# Substitutions in a nanobody against ribosomal protein uS10

The target is a small ribosomal subunit protein uS10 domain-containing protein from the wheat leaf rust fungus *Puccinia triticina*. Its binding site combines strands bearing hydrophobic and acidic side chains with one face of a helix and neighbouring loop residues.

Target sequence, possibly a single domain: MSYVAKGGEKDYEAGGLPPPKSHRIRITLTSKNVKALEKVCFDLVSRAKDKDLRVKGPVRLPTKRLTITTRKTPCGEGSKTWDRFEMKIHKRLIDLQSPAETVKQITSMSIEPGVEVEVTIAA

Starting nanobody: QVQLQESGGGLVQAGGSLRLSCAASGRDGILLTMGWFRQAPGKEREFVAAINLATDSTYDADSVKGRFAISRDNAKNTVYLQMNSLKPEDTAVYYCAANGRLTISTEPESYKYWGQGTQVTVSS

Folding the sequences together gives this model.
Amino acid sequence: MSYVAKGGEKDYEAGGLPPPKSHRIRITLTSKNVKALEKVCFDLVSRAKDKDLRVKGPVRLPTKRLTITTRKTPCGEGSKTWDRFEMKIHKRLIDLQSPAETVKQITSMSIEPGVEVEVTIAA
Amino acid sequence: QVQLQESGGGLVQAGGSLRLSCAASGRDGILLTMGWFRQAPGKEREFVAAINLATDSTYDADSVKGRFAISRDNAKNTVYLQMNSLKPEDTAVYYCAANGRLTISTEPESYKYWGQGTQVTVSS
Repeated sequence: MSYVAKGGEKDYEAGGLPPPKSHRIRITLTSKNVKALEKVCFDLVSRAKDKDLRVKGPVRLPTKRLTITTRKTPCGEGSKTWDRFEMKIHKRLIDLQSPAETVKQITSMSIEPGVEVEVTIAA
Repeated sequence: QVQLQESGGGLVQAGGSLRLSCAASGRDGILLTMGWFRQAPGKEREFVAAINLATDSTYDADSVKGRFAISRDNAKNTVYLQMNSLKPEDTAVYYCAANGRLTISTEPESYKYWGQGTQVTVSS
């Protein structure tokens, strides 16, 4: 048995009331810790789906690699040697269609350390 | 865009109190962190305090801990900074700042929206 769809897509001619104002919301997540990043993404998507929102993602964005090359020995004598340090910064994107108040409810959660989350309104 | 308007600054004697307000207006912005920075003449902008608008978690700089308290009023989209036991070294221009991040940052570069600033002067 399908769900009872009150005010569904059939209102193209029925002139149904417009929904509450919705925005295209973009959640950008970054972290050095892939496991923490994936946990936060999962939690956000799960909370958004619990609110019956349209959710796209998480989408993997290109991983940034930061390298720092330094002298291995401070004295600098003998053959020159270099240390190379690489840090990977992972990035994910989640798109929602949501009222602003609902976004505050979804984001009222504990964020794993090391994960940065930024919410913006997409055009 | 989001616009931030500070109020409540002024001249006060040492040991006194002031309450700063920052009203956020405008549309099409998501604000999840709001806070205060200050800048004394000849010094760099310094973090004072901030609040997470989704959880009501706050974070205060060590220099003001116990003396300043940040709070907000959901109904008015307004953030307050209660400043008690003011000292002459608290003299500065106080700026309201905001962004859409879920974690509080103490770095000015992390904030997208800024007010014009309100002067606070603490006399001896």

All structures and effects on binding here are computed rather than measured. Numbering runs sequentially along each chain and follows no antibody scheme. Every substitution is in the nanobody, and each variant is compared with its parent, the best design so far.

## G100→L

Is G100→L tolerated without loss of affinity? No, predicted affinity falls, and the parent stays.

G100, in CDR3, forms a backbone-to-backbone hydrogen bond with target V119. With leucine here, the nanobody cannot be placed reliably on the target. A bulky side chain may be hard to fit where the two main chains run so close.

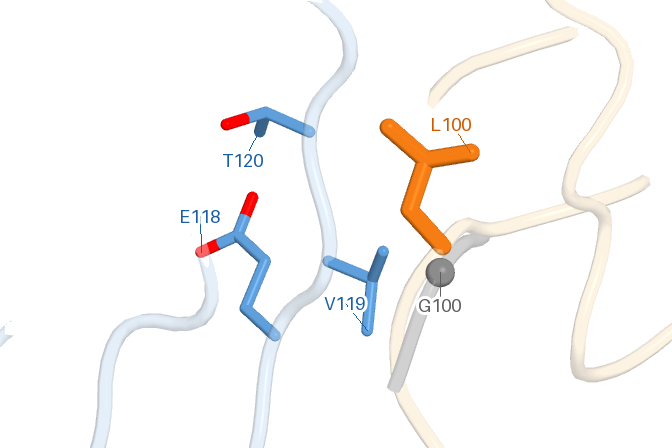
G100→L is shown with the old residue in gray, the new in orange, and target E118, V119 and T120 in blue. Throughout, dashed lines are the polar contacts of just the one model drawn; the text follows the consensus of the predictions, so the two can differ.

## L31→G

Would dropping L31→G from the panel mean missing a better binder? No, drop it; predicted binding declines sharply.

L31, in CDR1, only grazes target K104, yet the glycine variant has no dependable binding pose. So faint a contact does not explain the loss. Leucine may instead support the shape of CDR1, which flexible glycine could loosen.

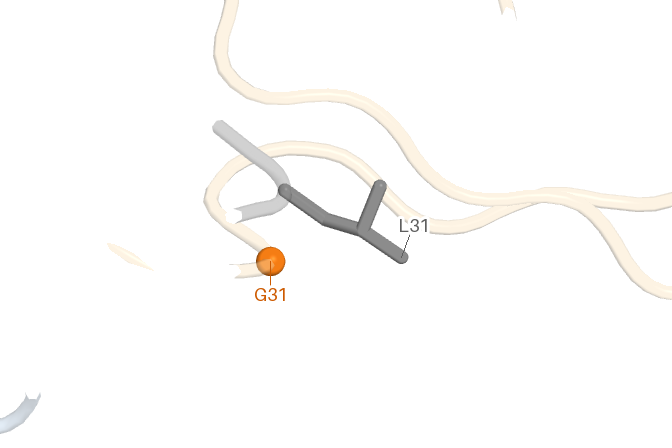
L31→G is shown with no target residue near enough to draw.

## A54→S

If the parent acquires A54→S, which way does binding move? Upward, by prediction, and this variant becomes the parent.

A54, in CDR2, rests against target S108 and makes a backbone hydrogen bond to it. Serine preserves this and adds a hydrogen bond to target T107. Its hydroxyl probably helps by reaching a polar partner on the helix with little added bulk.

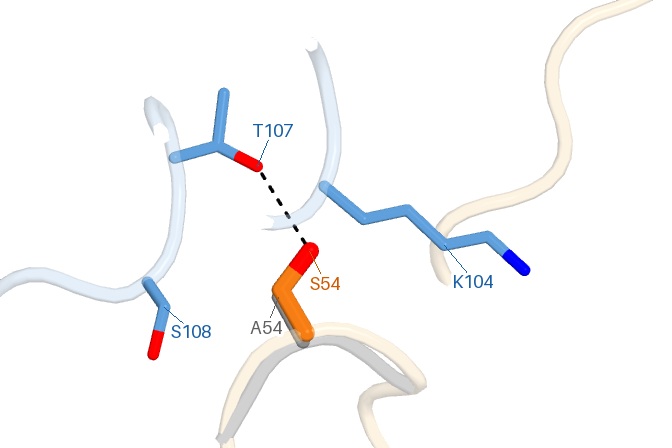
A54→S is shown beside target K104, T107 and S108.

## I30→L

Does I30→L make the nanobody less sticky toward the target? Yes, it is predicted to be less sticky, so isoleucine stays.

I30, in CDR1, sits against a hydrophobic patch of target I25, A100, V119 and I121. Leucine retains these neighbours and also reaches target V103 and T120, so lost contacts cannot explain the decline. Isoleucine's branching may simply suit the patch or the loop better.

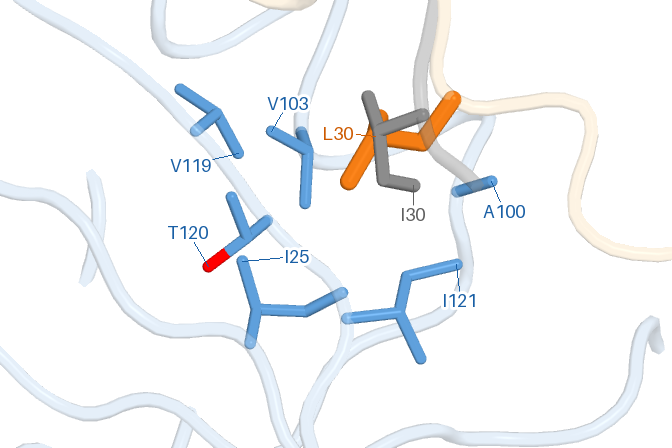
I30→L is shown among target I25, A100, V103, V119, T120 and I121.

## S105→R

Would you keep the S105→R variant or drop it? Keep it; modelled binding improves, making it the new parent.

S105, in CDR3, has no consistent contact with the target. Arginine forms a salt bridge with target E116. The gain likely comes from a long, positive side chain reaching an acidic residue that serine leaves untouched.

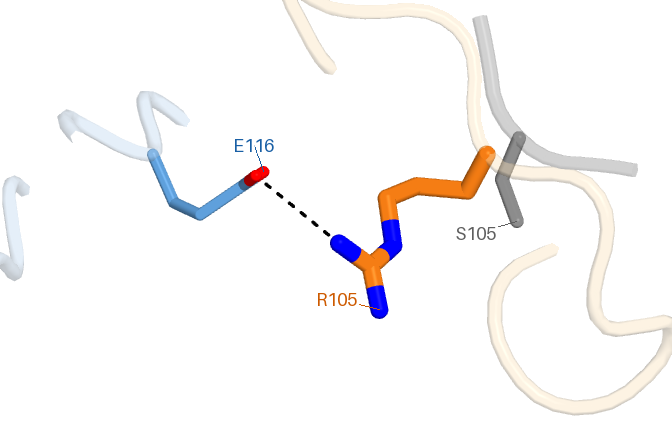
S105→R is shown with target E116.

## G100→T

Can the parent take G100→T without losing affinity? No, computed affinity drops, and the parent is unchanged.

Threonine keeps the main-chain hydrogen bond to target V119 and adds a hydrogen bond to target E118. Elsewhere, nanobody K112 gains a salt bridge with E118, while nanobody R101 loses its bridge with target E116. The trade may be unfavourable in this parent, though the contacts alone do not settle why.

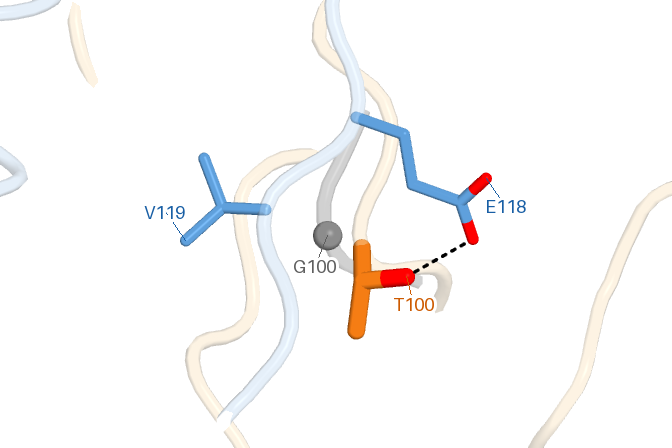
G100→T is shown next to target E118 and V119.

## L32→W

Would leaving out L32→W mean overlooking a better binder? No, leave it out; binding is expected to be far weaker.

L32, in CDR1, lies against target V119, a natural pairing of hydrophobic side chains. With tryptophan, no trustworthy arrangement of the complex emerges. Its large ring system plausibly crowds the space between the target's strand and helix.

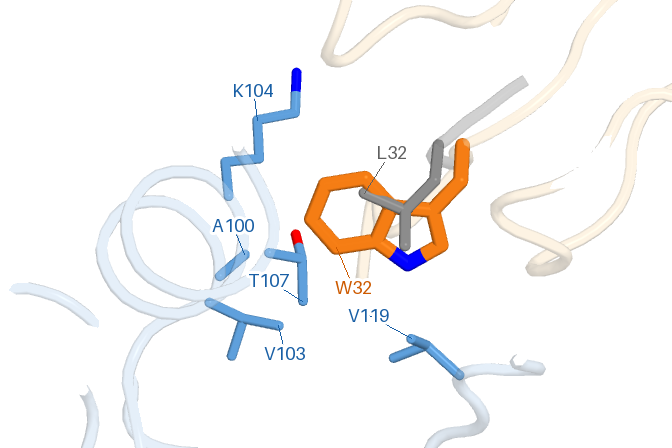
L32→W is shown with target A100, V103, K104, T107 and V119.

## S54→A, G100→T and T103→L

Suppose the parent acquires S54→A, G100→T and T103→L together: where does binding go? Steeply downward in the prediction, so none is carried forward.

In the parent, S54 hydrogen-bonds to target T107, G100 to target V119, and T103 to target E116. The variant's placement is too uncertain to assign new contacts. Removing the hydroxyls at 54 and 103 could be costly, but the loss cannot be pinned on any one substitution.

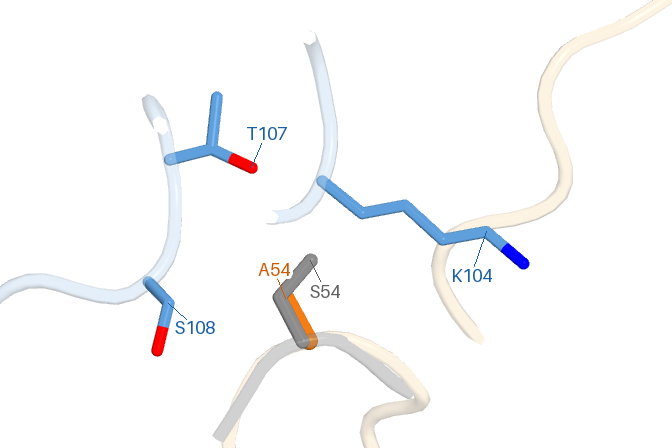
S54→A is shown near target K104, T107 and S108.

## R27→D, S54→Q and G100→Y

With R27→D, S54→Q and G100→Y, does the nanobody become less sticky? Yes, much less in the prediction, and the parent stands.

In the parent, R27 of CDR1 just brushes target K21, S54 engages target T107 and S108, and G100 pairs with the backbone of target V119. The variant yields no reliable pose. Enlarging two small interface residues may cause crowding, although this cannot be separated from the charge reversal at 27.

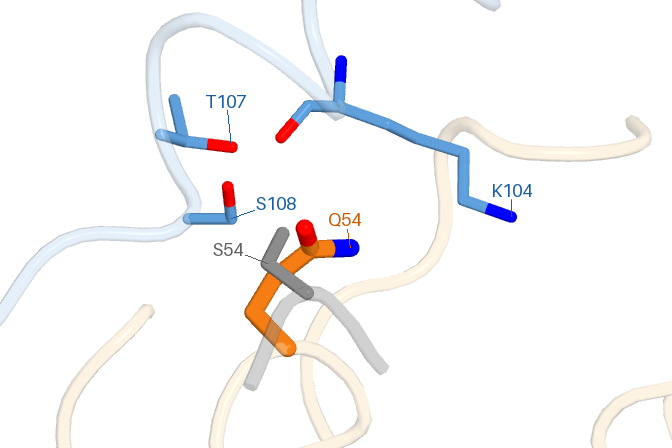
S54→Q is shown with target K104, T107 and S108.

## G29→A, G100→T and S110→Y

Would you keep or drop a variant carrying G29→A, G100→T and S110→Y? Keep it; predicted binding improves, and all three pass into the new parent.

Position 29, in CDR1, only skims target I121 before and after, and position 110, in CDR3, makes no lasting contact either way. T100 again adds a hydrogen bond to target E118 while holding the backbone of target V119. Nanobody K112 gains a salt bridge with E118, and nanobody R101 trades its bridge with target E116 for simple packing. Nanobody I30 shifts from target I25 to target V103.

Since G100→T alone lowers predicted binding, its companions appear to matter, perhaps by adjusting loop shape. Their separate contributions are unknown.

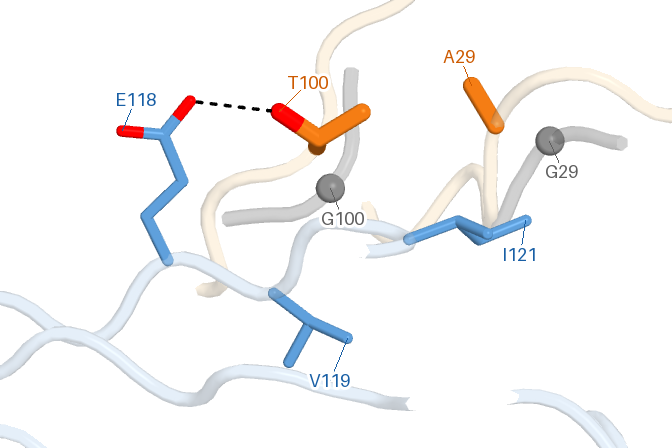
G100→T and G29→A are shown with target E118, V119 and I121.

## S54→Q

Is S54→Q tolerated on its own? No, predicted affinity falls heavily, and serine stays.

Serine nestles against target T107 and S108, with hydrogen bonds to each. Glutamine still bonds to T107, but gives up S108 and bonds to the backbone of target K104. Nanobody I30 also gains contact with K104, while nanobody T55 and L102 lose their packing against S108 and T107, respectively. The longer side chain seems to disrupt a close fit that its neighbours share.

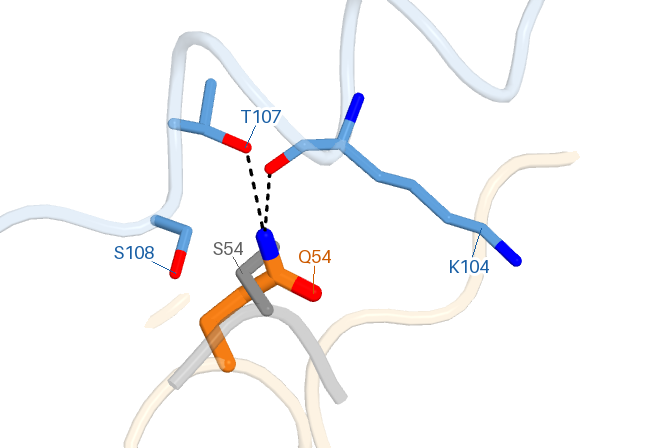
S54→Q is shown alongside target K104, T107 and S108.

## L102→A

If L102→A is dropped from the panel, is a better binder missed? No, drop it; computed binding is far poorer.

L102, in CDR3, fits against target T107, I111 and V117 and pairs with the V117 backbone. Alanine keeps that pairing and adds a backbone hydrogen bond to target E116, but the packing disappears. Backbone bonds apparently cannot replace leucine's nonpolar bulk here.

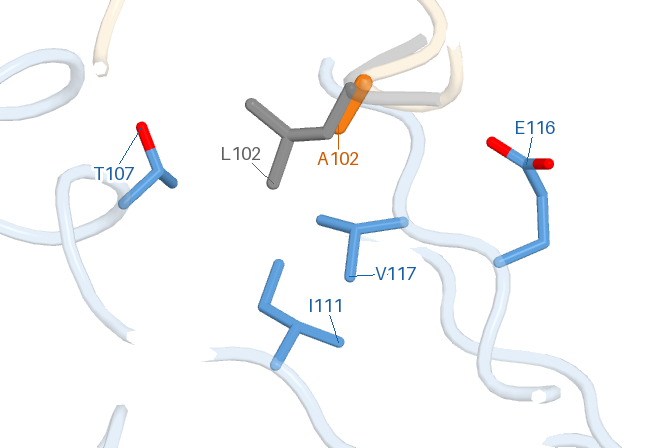
L102→A is shown with target T107, I111, E116 and V117.

## R101→K

If the parent takes on R101→K, in which direction does binding move? Probably nowhere; the prediction is about flat, and arginine is retained.

In this parent, R101 of CDR3 lies along target E116 and E118 and forms a salt bridge with E118. Lysine keeps the packing without the bridge. This suggests that a long, positive side chain suffices even without that particular pairing.

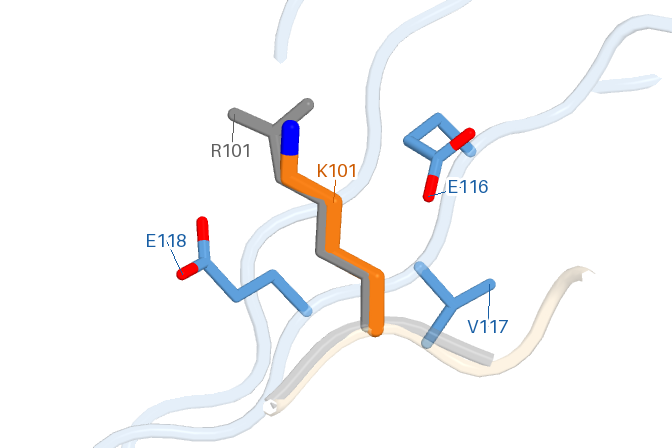
R101→K is shown beside target E116, V117 and E118.

## R27→K

Does R27→K leave the nanobody less sticky? No, it is predicted to be about equally sticky, and the parent remains.

R27 now makes only glancing contact with target I121, and lysine lightly touches target H23 and I121. Exchanging similar side chains at the rim of the interface probably disturbs little.

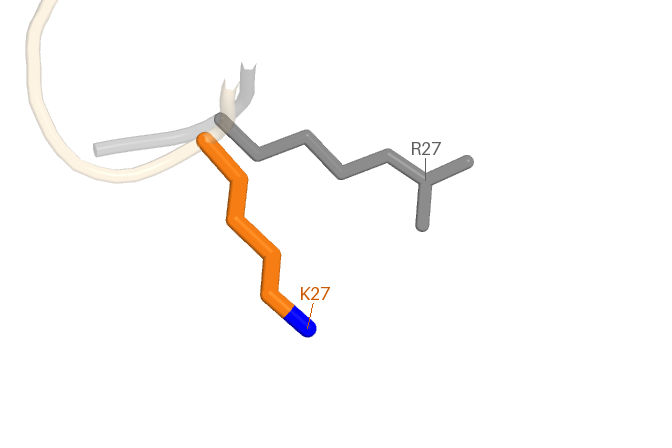
R27→K is shown without target residues, as none is close enough to draw.

## L102→E

Is the L102→E variant one to keep or to drop? Drop it; modelled binding suffers severely.

Glutamate holds the main-chain bond to target V117 but loses leucine's packing against target T107, I111 and V117. Elsewhere, nanobody I30 gains contact with target K104. A charged group likely suits this largely nonpolar spot poorly. Together with the alanine variant, this points to a need for both size and hydrophobicity.

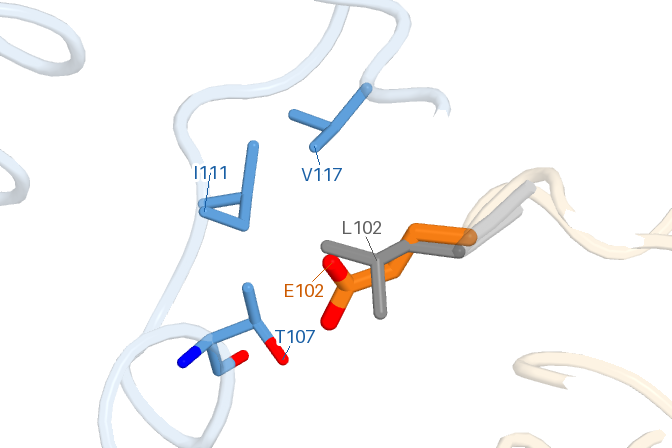
L102→E is shown among target T107, I111 and V117.

## The resulting design

The best design overall carries G29→A, A54→S, G100→T, S105→R and S110→Y. It is predicted to bind far better than the starting nanobody, with moderate confidence in the modelled interface.

Final sequence: QVQLQESGGGLVQAGGSLRLSCAASGRDAILLTMGWFRQAPGKEREFVAAINLSTDSTYDADSVKGRFAISRDNAKNTVYLQMNSLKPEDTAVYYCAANTRLTIRTEPEYYKYWGQGTQVTVSS

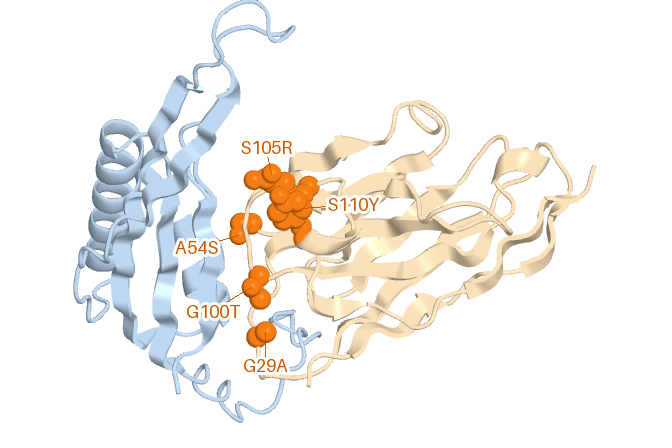
The whole final complex shows the target in pale blue and the nanobody in pale orange, with side chains that differ from the start as orange spheres.

## What this target wants from a binder

The predictions favor a CDR3 that pairs its backbone with the target's strand, joining nanobody positions 100 and 102 to target V119 and V117. Aliphatic side chains surround this pairing: leucine at 102 against target T107, I111 and V117, leucine at 32 against target V119, and isoleucine at 30 on the adjoining hydrophobic patch.

Target E116 and E118 are best met by positive or hydrogen-bonding residues, supplied by nanobody T103, R105, K112 and either arginine or lysine at 101. Beside target T107 and S108, position 54 does best with small, polar serine. Threonine at 100 is favored only in the variant that also carries A29 and Y110.

The predictions argue against leucine at 30 or 100, tryptophan at 32, glutamine at 54, and alanine or glutamate at 102. They also disfavor glycine at 31, even though the leucine there hardly meets the target.